User: The target is a protein tyrosine phosphatase.

Target sequence: MIKVNDRLFVGSESDCRNGNDEWAVVHACKHPCHQGAVGYRGSLESTHPNYLVLENADDLFLNMVDPPAPLFKADSFSSFLEFAGSQWDKGKKILVHCNQGESRAPSLAMMLLAKHVRQISKESYADARNDFLKLYPWYRPGKGIQTFLSQNWQMF

Starting minibinder: QHSQQLRSALEVLFMVIEAFHHHHHHHTPDEDEDEDEEYDLEDVMRRLLDLLRDLAGDKGNSREERKIYAEMIIILEALLRFYQRMRRRRQQ

Predicted structure:
């Protein structure tokens, strides 16, 4: 995992771990984390109570994939900001990971820094991205999540 | 903003339809389909369907836009049912 600041870290699937008293972990991937935590294979029905999010005391599991189209729900990002913001305010270290550590997880980490921590610009997705690239040069958002965040940045 | 949402939804629907054409014409059935991908065509269809239902119910969209979203839902539900029947037959 790669350190973004004193308490925020971004990782890939190989960095996956359970949260604890020192660490909050956001699992920003359907496979294997959301599927394992909720207990399903394949696709989950949108009527399921944990369709988008399953939250424990120290872990947040997002049903998030990285397609080339903006197949994302705003509630996933709002839930992330609430959970991670709360953990940040408690002084915990935060790991956000996805499968490759290039798109979903760094996008969420960038949102936390812009919208909650206020370490980087929140004026636009583009401004936040430019600032975030100085902290995490490996950021390579997929076309879908980039489009979603560009279009919906002000909602958050 | 609204026209861009409609365009994006249409583009995803065309991607789904194109995936069905490729699946039917050149695809050898893969019995391990559920193990291969982070997401598959069914997952894409379900996510698009969920978004379309939000858009069809959003009073911020025009009546004409909501009608188009409702028609896309009908098409996508039919495609999803067809896909699920195809998978069930292959597994038998």
């Amino acid at each position: 995992m790669i350190k973004v600041n004193d308490r925020l870290f971004v990782g890939s699937e190989s960095d996956c771990r359970n949260g604890n008293d020192e660490w909050a972990v956001v699992h920003a991937c359907k496979h294997p984390c959301h599927q394992g935590a909720v207990g399903y294979r394949g696709s989950l029905e949108s009527t399921h109570p944990n369709y988008l999010v399953l939250e424990n005391a120290d872990d947040l599991f997002l049903n998030m994939v990285d397609p080339p189209a903006p197949l994302f729900k705003a509630d996933s990002f709002s839930s992330f900001l609430e959970f991670a913001g709360s953990q940040w305010d408690k002084g915990k270290k935060i790991l956000v990971h996805c499968n490759q550590g290039e798109s979903r997880a760094p996008s969420l980490a960038m949102m936390l820094l812009a919208k909650h921590v206020r370490q980087i610009s929140k004026e636009s997705y583009a401004d936040a991205r430019n600032d975030f690239l100085k902290l995490y040069p490996w950021y390579r958002p997929g076309k879908g999540i980039q489009t979603f965040l560009s279009q919906n940045w002000q909602m958050f | 903003q609204h026209s861009q949402q409609l365009r994006s939804a249409l583009e995803v629907l065309f991607m789904v339809i194109e995936a069905f054409h490729h699946h039917h014409h050149h695809h050898t059935p893969d019995e391990d389909e559920d193990e291969d991908e982070e997401y598959d065509l069914e997952d894409v269809m379900r996510r698009l369907l969920d978004l379309l239902r939000d858009l069809a119910g959003d009073k911020g969209n025009s009546r004409e836009e909501r009608k188009i979203y409702a028609e896309m839902i009908i098409i996508l539900e039919a495609l999803l049912r067809f896909y699920q029947r195809m998978r069930r037959r292959r597994q038998q």

Model: Every structure and every effect on binding described here is a computed prediction, not a measurement.

User: The first step mutates the binder with E42->T + L51->G + D54->W. What happens?

Model: All three sit in helix 3. E42 grazes target S43, L51 rests against target L71 and K73, and D54 forms a salt bridge with that lysine. The change is expected to hurt badly, leaving no reliable bound pose. Losing a nonpolar contact and a charge pair together may be responsible, and glycine also tends to destabilize helices.

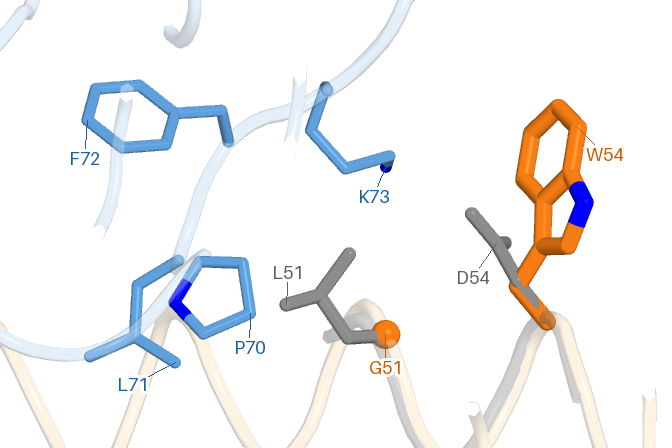
D54->W and L51->G overlaid on the earlier pose, with old side chains gray, new ones orange and target P70, L71, F72 and K73 blue. Only one of the repeated predictions is pictured each time, with dashes for its possible hydrogen bonds; the text goes by what most predictions agree on, which may be fewer bonds.

User: What about Q1->E + E38->Q + D43->W?

Model: Q1 brushes target Q151 and N152. Loop residue E38 has a backbone hydrogen bond to target K30, touches target V65 and pairs with target R104, while D43 in helix 3 pairs with target K30. This set is also expected to hurt greatly, and no dependable pose emerges. Tryptophan may be a poor substitute for a small acid facing a lysine.

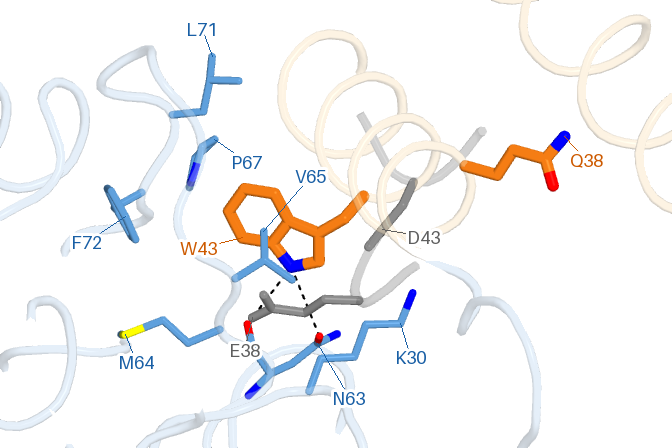
D43->W and E38->Q, with target K30, N63, V65 and L71.

User: And M45->I + R47->L + D50->E, all in helix 3?

Model: M45 has no steady partner. R47 hydrogen-bonds to the backbone and side chain of target N63 and lies against target V65, while D50 touches target S46 and pairs with target K73. The combination is expected to hurt. E50 keeps the salt bridge and hydrogen-bonds to target Y51, and L47 meets target L71, but binder L48 and L51 lose that residue. The new contacts probably cannot repay the lost packing and arginine hydrogen bonds.

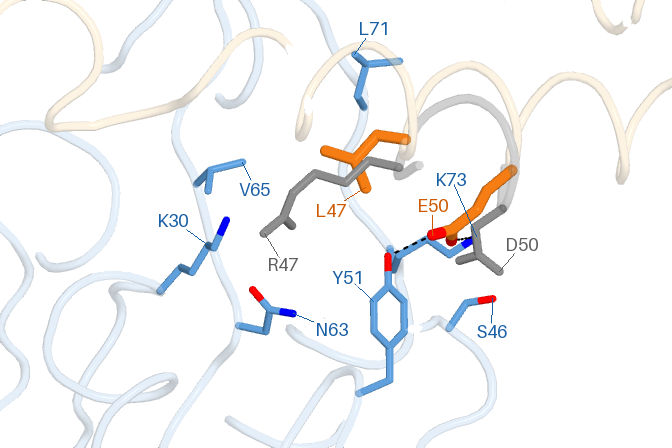
R47->L and D50->E among target Y51, N63, L71 and K73.

User: How does Q1->S + E38->Y + R47->T fare?

Model: Q1 is peripheral, E38 pairs with target R104, and R47 bonds to target N63. These mutations are expected to hurt severely. The binder cannot be placed with confidence, perhaps because threonine is too short to stand in for arginine.

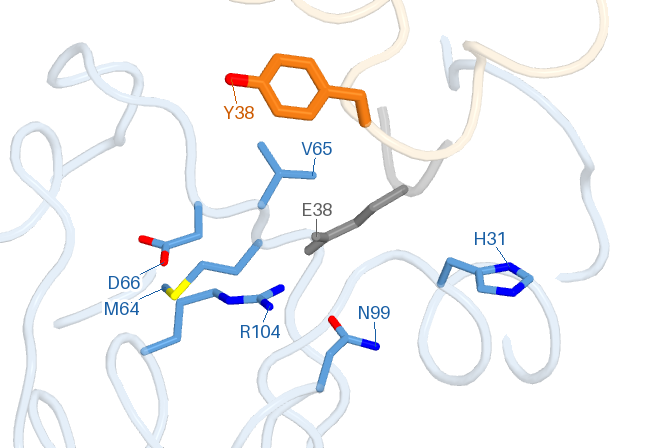
E38->Y superimposed on the earlier pose, near target V65, D66 and R104.

User: Next is Q1->R + R47->L + R53->Q.

Model: Besides R47's bonds to target N63, this affects light contacts from Q1 to target Q151 and N152, and from helix 3 residue R53 to target S46. It is expected to hurt a great deal. R1 and Q53 find no steady partners, and L47 again takes up target L71 as binder L51 lets go. Leucine at 47 may disturb the neighbouring packing as well as removing hydrogen bonds.

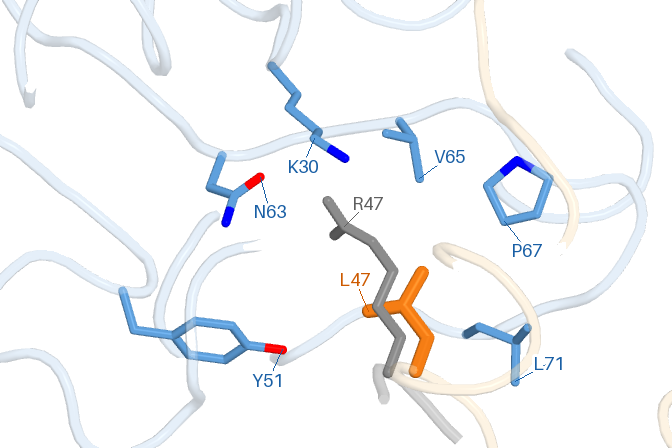
R47->L with target N63, V65 and L71.

User: What does E38->G + R47->L + D54->R do?

Model: The original residues engage target R104, N63 and K73, respectively. Replacing them this way is expected to hurt badly. G38 only skims the target, L47 shifts to target L71, and R54 puts a positive charge beside target K73. Repulsion where there was a salt bridge likely adds to the cost.

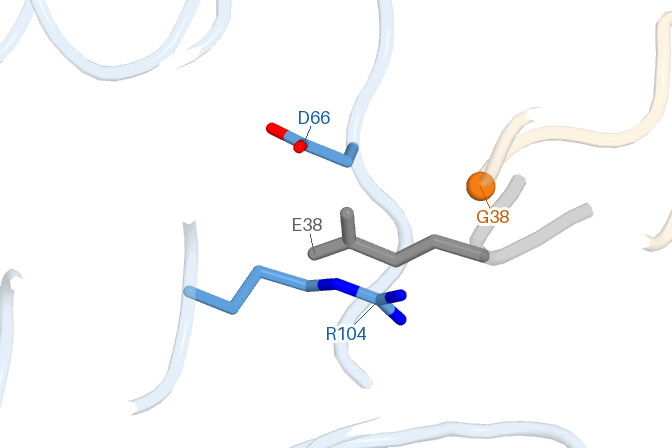
E38->G near target D66 and R104, with the old binder overlaid on the new pose.

User: And D34->E + Y39->L + L51->S?

Model: In the loop, D34 has no lasting contact, whereas Y39 lies against target V65 and P67. L51 covers target L71 and K73. This step is expected to hurt heavily. L39 has no steady contact and S51 merely brushes target F72, suggesting that two areas of nonpolar packing are weakened at once.

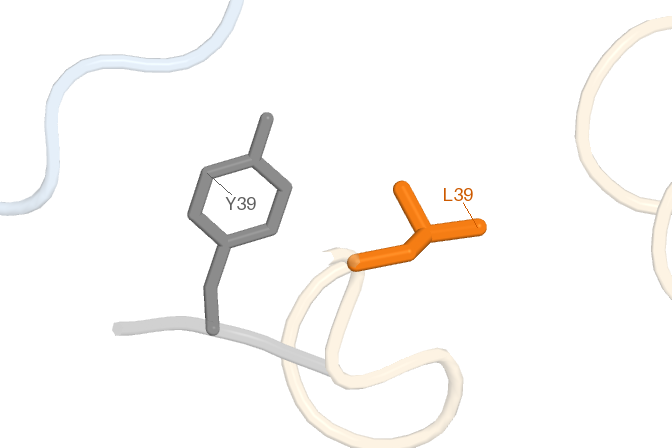
Y39->L, with the old binder overlaid on the new pose.

User: What about Y39->F + D43->Q + R47->F?

Model: Y39 touches target V65 and P67, D43 pairs with target K30, and R47 bonds to target N63. The trio is expected to hurt sharply, with no trustworthy pose. Phenylalanine preserves the ring at 39, so the lost polar interactions at 43 and 47 seem the likelier cause.

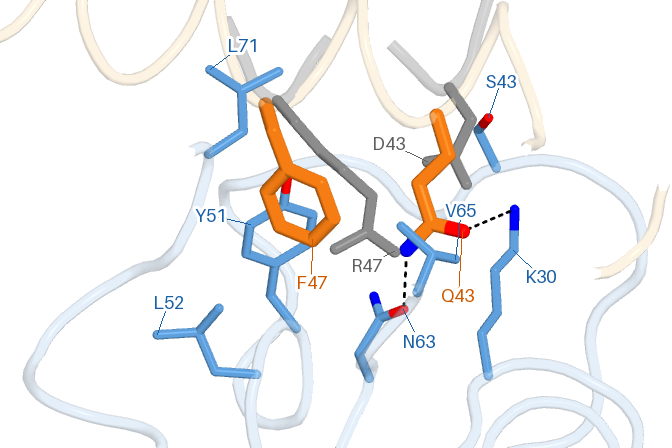
R47->F and D43->Q beside target K30, N63 and V65.

User: Suppose the step is E35->W + D43->H + D54->W.

Model: Loop residue E35 has no stable contact, but D43 and D54 pair with target K30 and K73. This is expected to hurt greatly. No reliable pose remains, plausibly because both lysines lose an acidic partner.

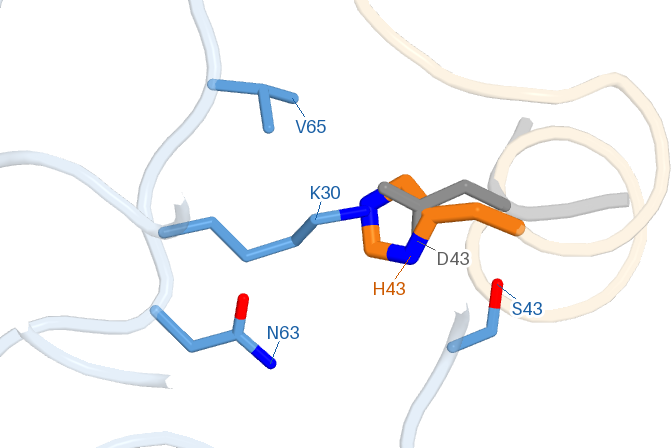
D43->H laid onto the earlier pose, with target K30, S43, N63 and V65.

User: How about D34->N + D40->E + L48->N?

Model: D34 has no steady partner, loop residue D40 grazes target S43, and L48 in helix 3 leans on target L71. The mutations are expected to hurt substantially. N48 hardly reaches that leucine, although binder D43 and R46 gain contacts with target S43. A polar amide probably suits this greasy spot poorly.

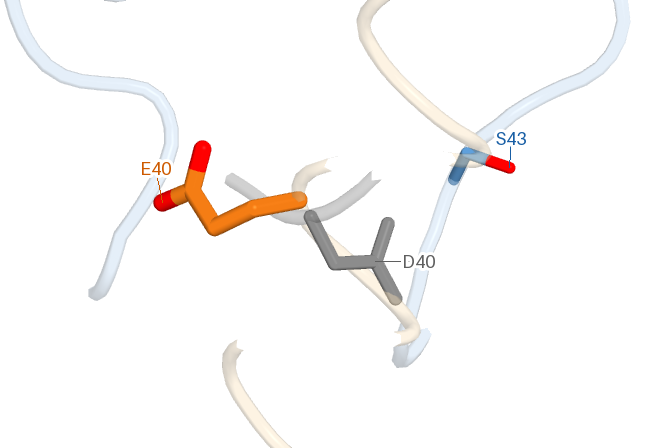
D40->E next to target S43.

User: What comes of Q4->E + R46->I + L51->A?

Model: Q4 in helix 1 touches target Q151, R46 in helix 3 forms a salt bridge with target E45, and L51 meets target L71 and K73. Together the changes are expected to hurt badly. I46 reaches target Y51, but E4 makes only glancing contacts and A51 no steady ones. The missing charge pair and leucine packing could both matter.

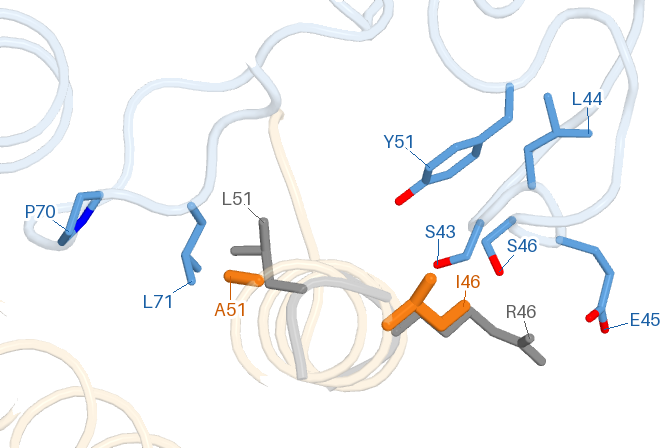
R46->I and L51->A with target E45, Y51, P70 and L71.

User: And M15->V + D43->L + D50->Y?

Model: M15 in helix 1 skims target P68 and A69, while D43 and D50 pair with target K30 and K73. This step is expected to hurt severely, and the binder's placement becomes uncertain. Again, removing acids opposite both lysines is a plausible cause.

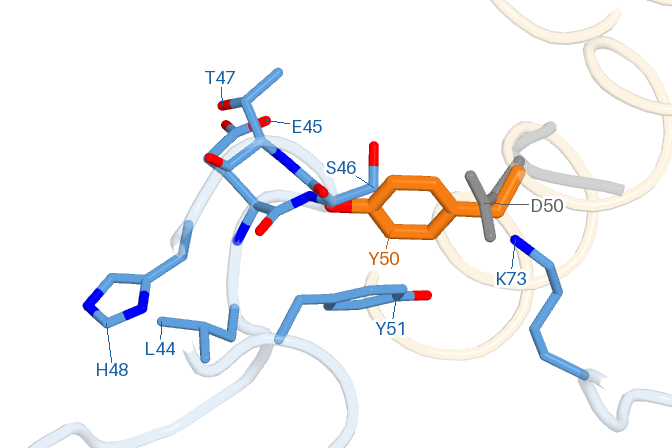
D50->Y on the earlier pose, near target S46, Y51 and K73.

User: What happens with E38->G + R47->L + D54->E?

Model: In the starting design, still the best design so far, these positions engage target R104, N63 and K73. The change is expected to hurt. G38 makes only light contacts and L47 moves to target L71, but E54 retains the salt bridge. The earlier variant with R54, otherwise identical, fares worse, which supports a preference for negative over positive charge here.

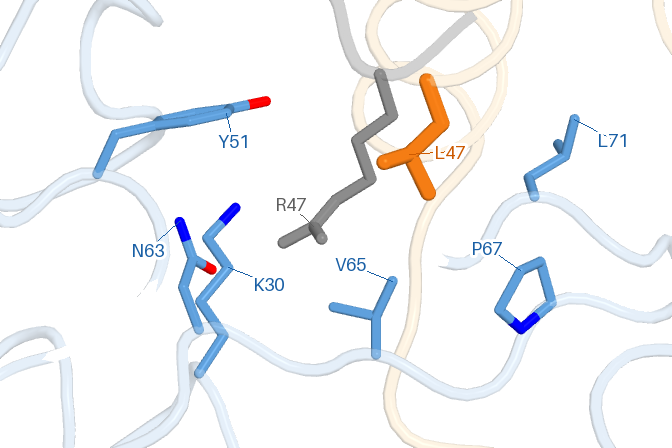
R47->L amid target K30, N63, V65 and L71.

User: Next is S8->Q + F14->N + E38->G.

Model: In helix 1, S8 lightly touches target P70 and Q151, and F14 has no steady partner. E38 contacts target K30, V65 and R104. This set is expected to help, and it becomes the best design so far. Q8 hydrogen-bonds to target Q151, N14 stays off the interface, and G38 keeps the backbone bond to target K30 without the salt bridge. Glutamine's longer reach may explain the gain, though no mutation is tested alone.

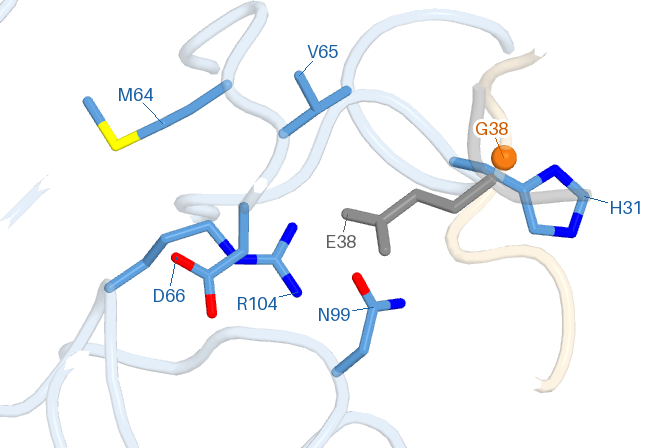
E38->G with target H31, V65, D66 and R104.

User: On that design, what does V12->I + L51->Q + F82->E do?

Model: V12 in helix 1 touches target A69, L51 meets target L71 and K73, and F82 in helix 4 has no stable target contact. Predicted binding is essentially unchanged, so these mutations are not kept. I12 spreads across target A69, P70 and L71, while Q51 touches target L71 and hydrogen-bonds to the backbone of target P70. Glutamine may be long enough to preserve packing that smaller residues lose, or I12 may compensate.

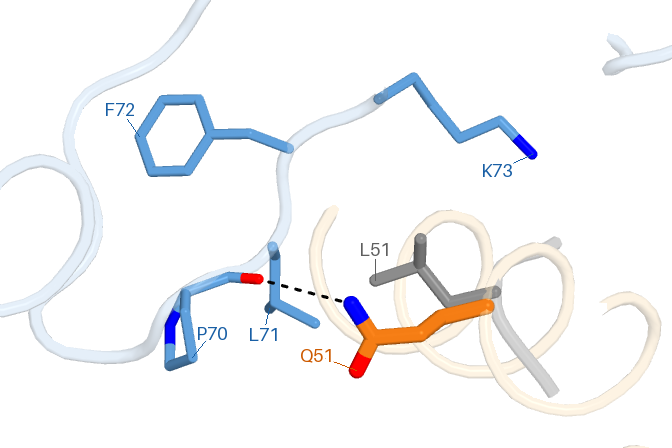
L51->Q beside target P70, L71, F72 and K73.

User: And D43->W + R47->Q + L51->V?

Model: These residues hold target K30, N63 and L71, among others. Swapping them is expected to hurt greatly. No convincing pose appears, probably because three successive turns of helix 3 lose their fit.

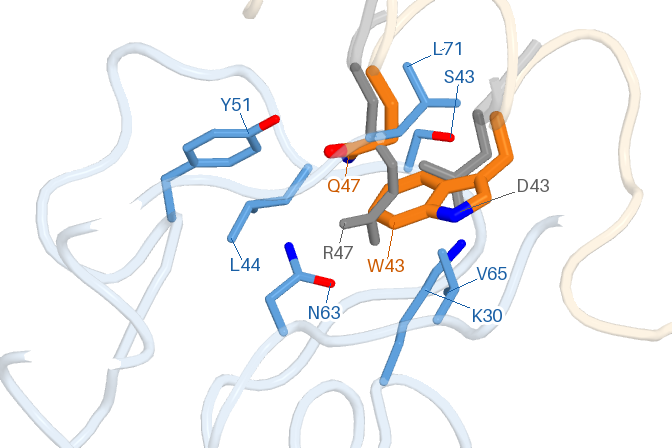
R47->Q and D43->W overlaid on the earlier pose, with target K30, N63 and V65.

User: What about H2->P + D36->S + L48->F?

Model: Loop residues H2 and D36 lack steady contacts, and L48 rests on target L71. The step is expected to help, and all three mutations join the best design so far. F48 still contacts target L71, binder M15 now settles against target A69, and P2 and S36 stay unengaged. The larger ring may fill the nonpolar site better, though the loop changes could contribute in ways the contacts do not show.

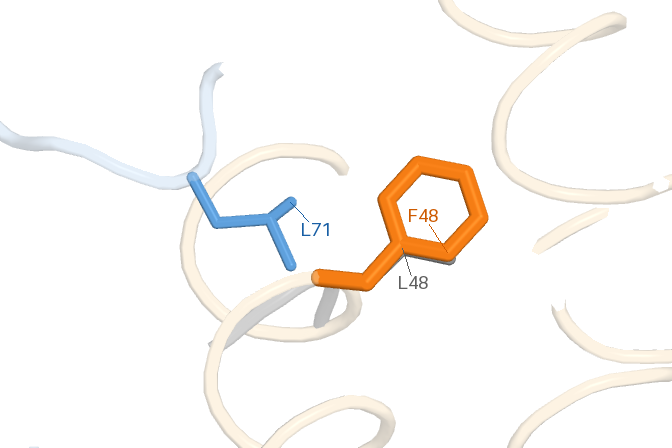
L48->F against target L71.

User: How does V12->I + E37->K + R47->L compare?

Model: V12 touches target A69, and loop residue E37 has no regular partner. R47 bonds to target N63 and lies against target V65, close to the like charge of target K30. These mutations are expected to hurt and are dropped. K37 gains backbone hydrogen bonds with target D66 and R104, and I12 stays on target A69. L47 turns to target L71, which binder V44 loses. Giving up arginine's hydrogen bonds likely outweighs the additions.

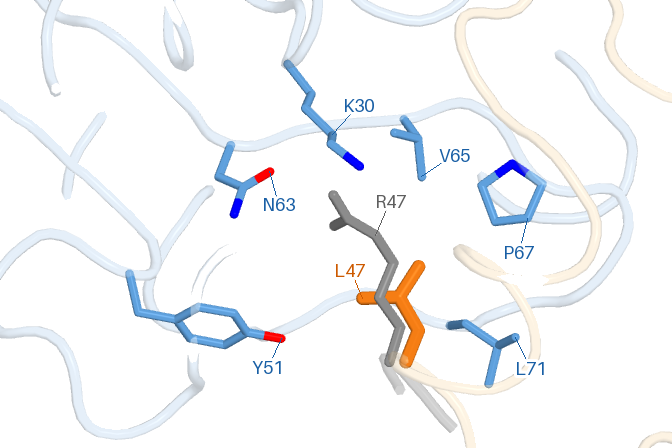
R47->L near target K30, N63, V65 and L71.

User: Which design is best overall?

Model: The predictions favor the one carrying S8->Q + F14->N + E38->G and H2->P + D36->S + L48->F, whose interface is modelled with confidence.

Final sequence: QPSQQLRQALEVLNMVIEAFHHHHHHHTPDEDEDESEGYDLEDVMRRFLDLLRDLAGDKGNSREERKIYAEMIIILEALLRFYQRMRRRRQQ

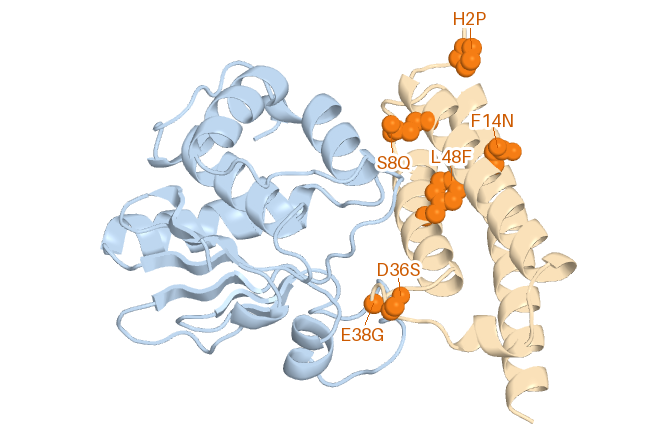
The whole final complex, with the target pale blue, the binder pale orange and side chains that differ from the start as orange spheres.

User: What does this target want from a binder?

Model: Mutations come in groups, so individual preferences are inferred. The predictions favor an interface carried by binder helix 3, with acids at 43 for target K30 and at 50 and 54 for target K73. They also favor arginines at 46 for target E45 and at 47 for hydrogen bonds to target N63.

Nonpolar binder residues V44, F48 and L51 gather around target L71, although glutamine at 51 appears tolerable in one combination. Around this core, the favored design has Y39 against target V65 through P67, V12 and M15 on target A69, and Q8 reaching target Q151. The acid at binder position 38 seems dispensable.

The predictions argue against replacing binder D43 or R47, putting a positive charge or tryptophan at 54, shrinking 51, making 48 polar, or removing the ring at 39.